Changes to a minibinder against serine acetyltransferase

Target, serine acetyltransferase: MEALMADARVTTAFRGERDRFGSRLDSIVQVLRLMLESDAFLALAAYRMKASLKARGIPVLPWLAHRLAMVSAQVSITDTAVVHPGVFIPNGQVVVFGLVEIQSGVTLSPWITVGPIGRSVIGPKIGSGARIGTGAKVMGEIEIGANARVGVNAVVLDDVPPNTTVVGMPARSAAD

Starting binder, the first reference: GRHHFDDDEYEYMLETVKALFKFAQRVGYPENAKRALKEAFRDDEAKGEKAIDLFIKAWQSTGGDAEKAYEQFKEEFQ

Structure prediction before any mutation:
């Protein structure tokens, strides 16, 4: 629940609705509202449920929760991934596999893929506040710096410095 | 022999384990790295279970210091 309340705060902020919730009850109401209003938020909630059930060693239900995320908004996040509280999934269509870290405030736009390359199990670390653009592929044992911006359909195979925008295939700094 | 060319696979495994300890240190807990290690050994569940036991033991005994945990793992896995 705590992670979902952080997700709700980030979601409402990015939507331009609210920056803060007044109480714990207010936060819970916002979580429930977003689960009813947004297929993507419901999918994120399903992922959070899967992660919690796996941490408790509960069988079967994690599989069902994973299916709910897929059915709701085509969100597939494996149980090796670490998704910190407070992320924004505006539409869904997100694939994260392998050992990936996604920090708080990250935007995961539709049709993205984040994961390792080849036979590796080690995938990207996506720093706080980074915005991963629609259709982007962020692949390999690389780091996306804090508040970096990955352009639409960019193919990112190397580290991206903080506060830097990269575009293209292969992705390069937009300032260049 | 059938296992004479395992040196490259062994070194790849060690590099993977080293990266897994670094990940666990960064996030502050070993569970996601442990799951990745289990996935890496899915074709040999017995070796995977031994590797996981050594991984957790090294993590706990070194207080989550990735370099010390890796060195302990490497010594005990030999």
């Amino acid at each position: 629940m705590e992670a979902l309340m952080a997700d709700a705060r980030v979601t409402t902020a990015f939507r331009g609705e609210r920056d803060r919730f007044g109480s714990r009850l207010d936060s819970i109401v916002q979580v429930l509202r977003l689960m009813l209003e947004s297929d993507a938020f419901l999918a994120l909630a399903a992922y959070r449920m899967k992660a919690s059930l796996k941490a408790r060693g509960i069988p079967v239900l994690p599989w069902l929760a994973h299916r709910l995320a897929m059915v709701s908004a085509q969100v597939s996040i494996t149980d090796t991934a670490v998704v910190h509280p407070g992320v924004f999934i505006p539409n869904g269509q997100v694939v994260v596999f392998g050992l990936v870290e996604i920090q708080s405030g990250v935007t995961l736009s539709p049709w993205i893929t984040v994961g390792p390359i080849g036979r590796s199990v080690i995938g990207p670390k996506i720093g706080s506040g980074a915005r991963i653009g629609t259709g982007a592929k962020v692949m390999g044992e690389i780091e996306i710096g804090a508040n970096a911006r990955v352009g639409v359909n960019a193919v990112v195979l190397d580290d991206v410095p903080p506060n830097t925008t990269v575009v293209g295939m292969p992705a390069r700094s937009a300032a260049d | 022999g059938r296992h004479h060319f395992d040196d490259d696979e062994y070194e790849y495994m060690l590099e993977t384990v080293k990266a897994l300890f670094k990940f666990a240190q960064r996030v502050g807990y070993p569970e996601n790295a442990k799951r990745a290690l289990k996935e890496a050994f899915r074709d040999d569940e017995a070796k995977g279970e031994k590797a996981i036991d050594l991984f957790i033991k090294a993590w706990q005994s070194t207080g989550g210091d990735a370099e010390k945990a890796y060195e302990q793992f490497k010594e005990e896995f030999q």

All structures and outcomes described here are computed predictions, and none has been measured in an experiment.

1. What does Y29Q/I52V do to the starting binder? Its loop residue Y29 only grazes target V82, and I52, in helix 3, makes no lasting contact with the target. Result: This mutant is expected to be a weaker binder, so the starting design remains the reference. Q29 grazes V82 just as the tyrosine does, and V52 gains no steady partner. The contacts do not explain the loss.

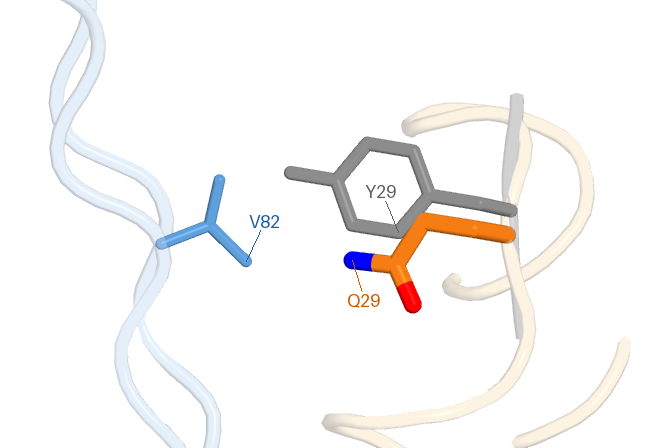
Y29Q beside target V82, with the old side chain in gray, the new one in orange and the target in blue. In every panel, a dashed line is a polar contact in that particular model; the text follows the consensus of the predictions, so the two can differ.

2. How does the binder respond to Y12H/R26N, both in helix 1? Y12 hydrogen-bonds to the backbone of target R119 and S120. R26 forms a salt bridge with target E101 and lies against the like-charged K125. Result: A far weaker binder is expected, and the reference stands. The mutant cannot be placed reliably on the target. Neutral asparagine cannot form the salt bridge and histidine has less reach than tyrosine, so either change could be responsible.

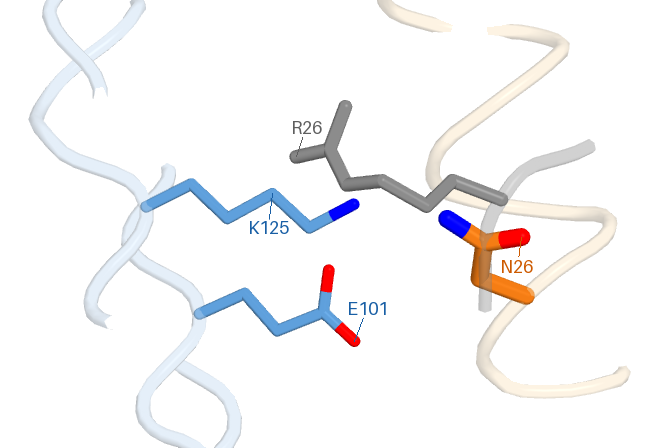
R26N with target E101 and K125.

3. What follows from L20K/R35L? In helix 1, L20 rests against target I122. In helix 2, R35 lies along target D79 and hydrogen-bonds to its backbone. Result: The mutant is expected to be a much weaker binder and is set aside. No dependable binding arrangement emerges. Lysine may be poorly tolerated beside a nonpolar target residue, and leucine cannot make arginine's hydrogen bond, but the two effects cannot be separated.

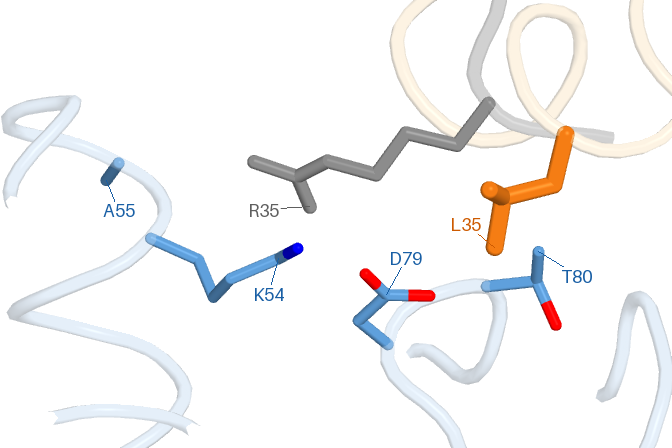
R35L, with the mutant overlaid on the reference pose, near target K54, A55, D79 and T80.

4. How does A19K/L54I compare with the reference? A19, in helix 1, touches target I122, while L54, in helix 3, has no consistent target contact. Result: The expectation is a stronger binder, and this mutant becomes the reference. K19 keeps the I122 contact and reaches target E141 to form a salt bridge, while I54 finds no partner. Elsewhere, binder E9 pairs with target R119, binder A40 meets target V121, and Y12 loses its hydrogen bonds to the target backbone. Lysine plausibly suits this spot because its hydrocarbon stem can cover isoleucine while its charged tip meets glutamate, though it is not tested alone.

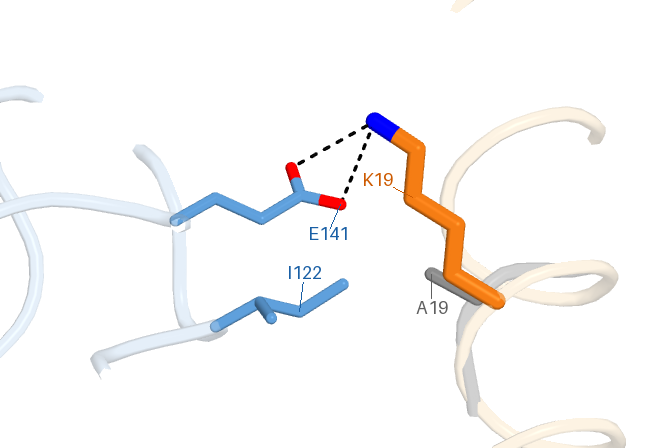
A19K with target I122 and E141.

5. What is the effect of R26K/A40R? Binder R26 pairs with target E101 and leans on K125, and A40, in helix 2, sits against target V121. Result: This is expected to be a far weaker binder, and neither change is kept. K26 preserves the salt bridge and stays near the positive K125, but no longer rests on it. R40 hardly touches V121. A long, charged side chain may fit badly where alanine makes a close nonpolar contact, although R26K could also contribute.

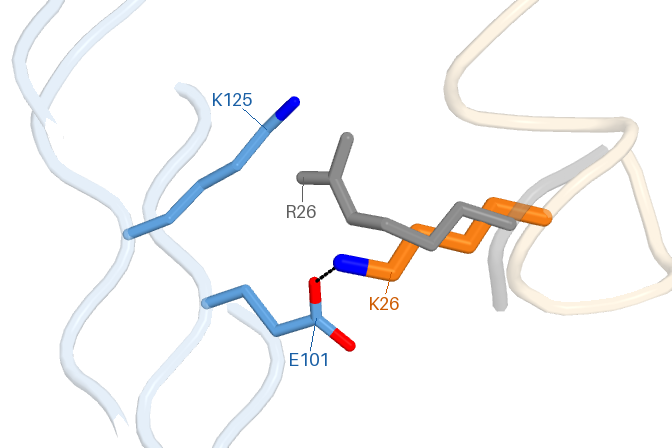
R26K with target E101 and K125.

6. What happens with N32P alone? N32, in helix 2, hydrogen-bonds to the backbone of target D79, T80 and A81, and presses against T80 and V82. Result: The proline mutant is expected to be a stronger binder and takes over as the reference. P32 retains the contacts with T80 and V82 without any of the hydrogen bonds, so those bonds appear dispensable. Proline is often comfortable near the start of a helix, and its rigid ring may steady this one while offering the target a nonpolar surface.

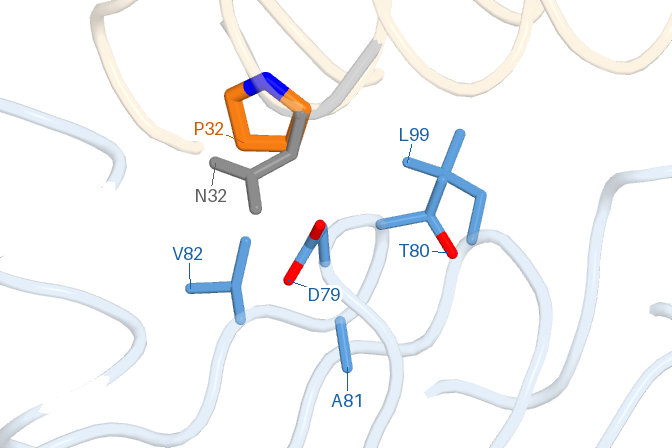
N32P among target D79, T80, A81, V82 and L99.

7. How does E9D/F23L fare? Both positions are in helix 1, where E9 forms a salt bridge with target R119 and F23 lies across target V82, L99, V100 and E101. Result: It is expected to be a much weaker binder, leaving the reference unchanged. Its position on the target is uncertain. Leucine probably covers the largely nonpolar patch less fully than an aromatic ring, and the shorter aspartate may struggle to reach R119.

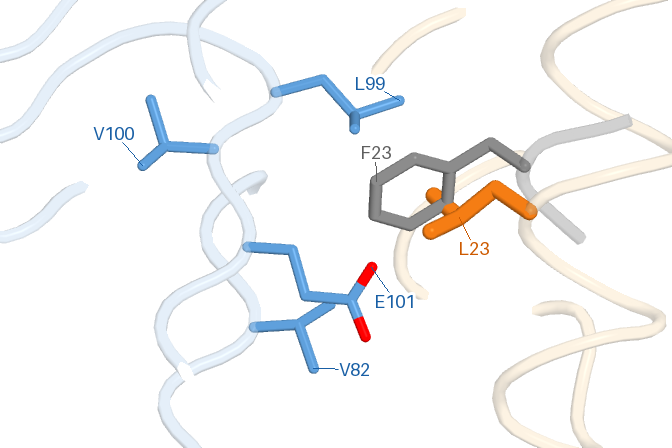
F23L with target V82, L99, V100 and E101.

8. What comes of R26L/P32R? Binder R26 supplies the salt bridge to target E101, and binder P32 contacts target T80 and V82. Result: A far weaker binder is expected, and both changes are dropped. The prediction settles on no trustworthy placement. Leucine removes the charge that complements E101, while arginine replaces a compact ring with a long, flexible side chain. Either could account for the loss.

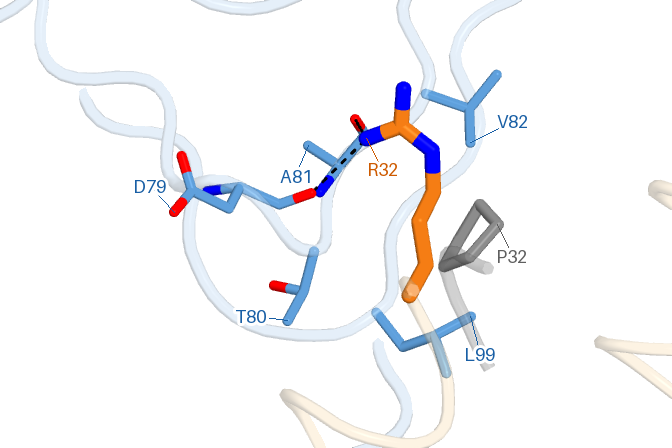
P32R among target D79, T80, A81, V82 and L99.

9. Where does E9R/F23L lead? In the reference, E9 pairs with target R119, and F23 covers target V82, L99, V100 and E101. Result: This mutant, too, is expected to be a much weaker binder, and the reference holds. Its contacts cannot be assigned with confidence, but R9 could repel R119. Sharing F23L with mutant 7 casts suspicion on the loss of the ring, although both mutants also give up E9.

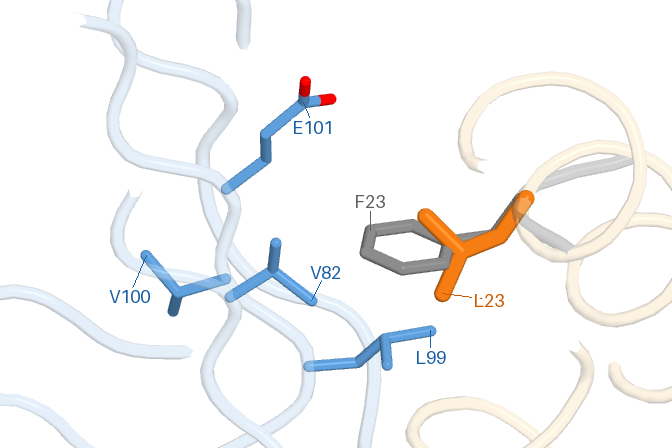
F23L, with the mutant superimposed on the reference pose, beside target V82, L99, V100 and E101.

10. What does L20I/R35A do? Binder L20 now only brushes target L99, V121 and I122, while binder R35 still contacts target D79 and bonds to its backbone. Result: Expected to be a stronger binder, this mutant becomes the reference. I20 settles against L99 and V121, and A35 against target D79 and T80. Binder E31 gains a contact with target A55. Target R119 trades binder E9 and Y12 for a salt bridge with D43, with the like-charged R42 nearby, and binder A36 loosens from V121. Isoleucine's branching may fit the nonpolar patch better. Since R35 can be spared here, the lysine at position 20 looks the likelier problem in mutant 3.

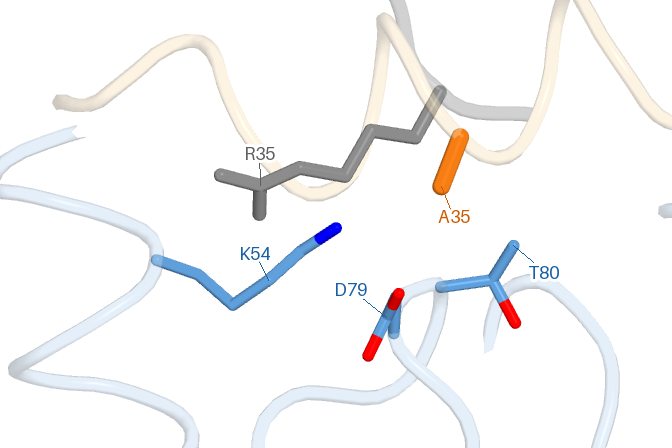
R35A near target K54, D79 and T80.

11. How does T16S/A40V affect the binder? T16, in helix 1, lightly touches target V121 and I122, and A40, in helix 2, rests on V121. Result: The pair is expected to give a weaker binder and is not carried forward. S16 has no steady contact, while V40 still meets V121. Binder E39 loses V121, binder D43 and R42 part from target R119, and binder Y12 regains R119 and a hydrogen bond to the target's S120 backbone. Extra bulk at position 40 may shift the helix, but the methyl group lost at position 16 could matter too.

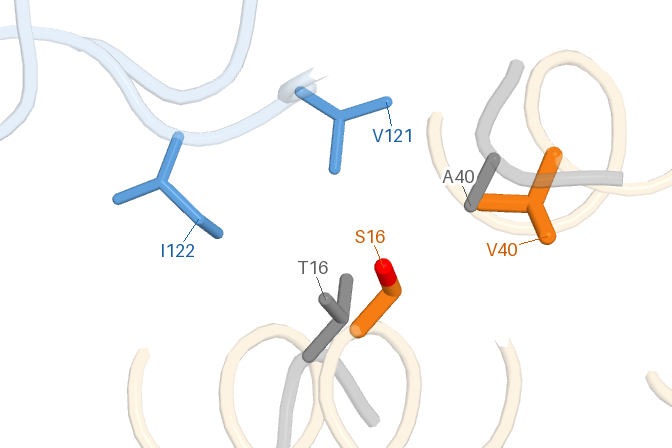
A40V and T16S with target V121 and I122.

12. What is the outcome of Y29Q/A36G? Loop residue Y29 now lies against target V82, and A36, in helix 2, skims target T80, L99 and V121. Result: A stronger binder is expected, and both changes enter the reference. Q29 only grazes V82, and G36 keeps alanine's faint contacts. Target R119 returns from binder D43 and R42 to E9 and Y12, and binder V27 meets target E101. Because Y29Q also appears in the unfavorable mutant 1, glycine may be the useful change, perhaps letting the helices settle differently. The backgrounds differ, however, so this remains an inference.

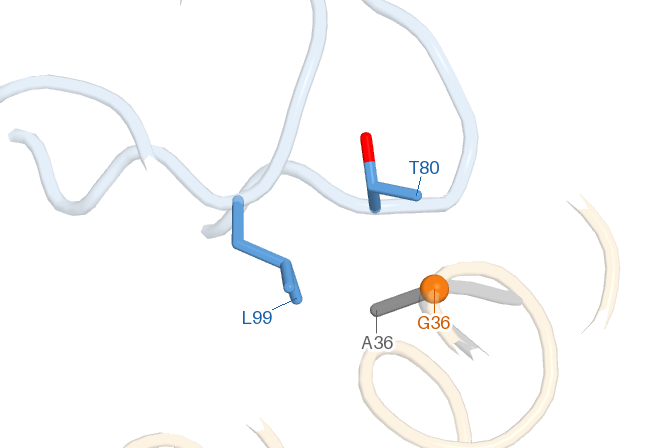
A36G with target T80 and L99.

13. What happens with Y12D/I20H in helix 1? Y12 lies against target R119, and I20 against target L99 and V121. Result: The mutant is expected to be a far weaker binder, so the reference is retained. D12 makes no lasting contact, and H20 keeps L99 but loses V121. The salt bridge from binder E9 to R119 disappears, as does the contact of binder F23 with target E101. Polar histidine probably suits the nonpolar patch poorly, and aspartate lacks tyrosine's broad surface.

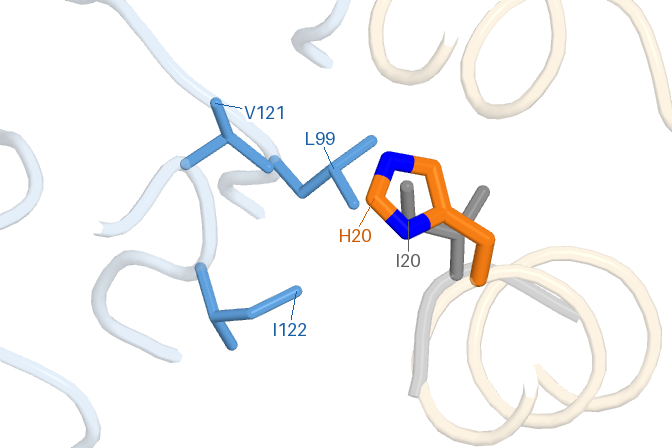
I20H with target L99, V121 and I122.

14. How does E9A/R26Y compare? Both original helix 1 residues form salt bridges, E9 with target R119 and R26 with target E101. Result: The expectation is a much weaker binder, and the changes are discarded. A9 has no steady partner, while Y26 hydrogen-bonds to E101 and lies against it and target K125. R119 leaves binder Y12 and pairs with binder D43, close to R42. The new contacts apparently fail to replace the original charge pairs, though neither change is isolated.

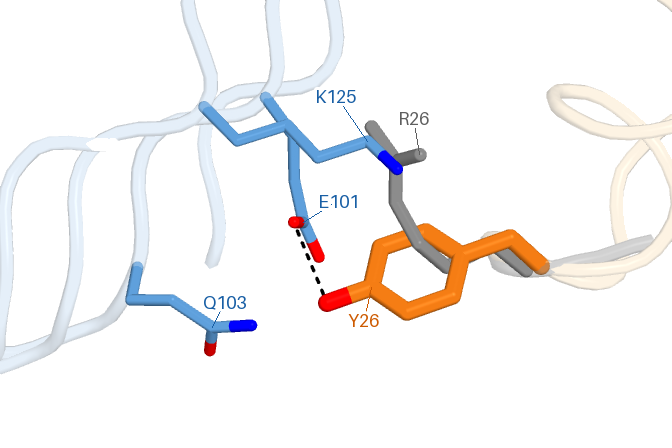
R26Y with target E101, Q103 and K125.

15. Does E39Q make a difference? E39, in helix 2, rests against target V121. Result: The mutant is expected to be about as strong a binder as the reference, which stays in place. Q39 makes the same contact, suggesting that V121 relies on the shape these side chains share and little on their charge.

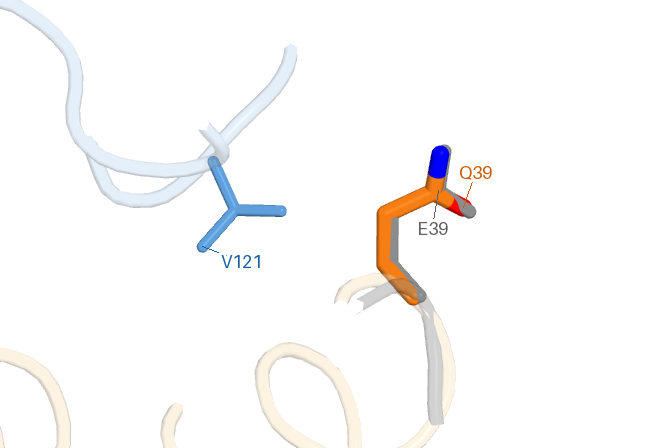
E39Q beside target V121.

The best design is mutant 12, which carries A19K/L20I/Y29Q/N32P/R35A/A36G/L54I. Its interface is predicted with confidence, and it is expected to be a far stronger binder than the starting design.

Final binder: GRHHFDDDEYEYMLETVKKIFKFAQRVGQPEPAKAGLKEAFRDDEAKGEKAIDIFIKAWQSTGGDAEKAYEQFKEEFQ

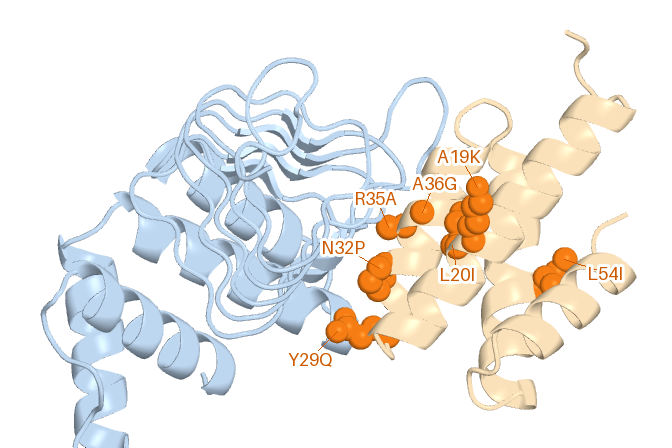
The whole final complex, with the target in pale blue, the binder in pale orange and side chains that differ from the start as orange spheres.

The predictions favor a nonpolar center on binder helix 1, with aromatic F23 over target V82, L99, V100 and E101, branched I20 against L99 and V121, and V27 against V82 and E101. Around it they favor long, complementary charged side chains: binder E9 for target R119, K19 for E141, and R26 for E101. Binder Y12 adds an aromatic surface against R119.

On helix 2 they favor compact residues: P32 against target T80 and V82, A35 against D79 and T80, G36 nearby, and A40 against V121. Binder position 39 accepts glutamate or glutamine. Of the favorable changes, only N32P is tested alone.

The changes to avoid, each judged from paired changes, are polar or charged residues at binder position 20, a smaller side chain at 23, arginine at 32, added bulk at 40, and replacement of E9, Y12 or R26.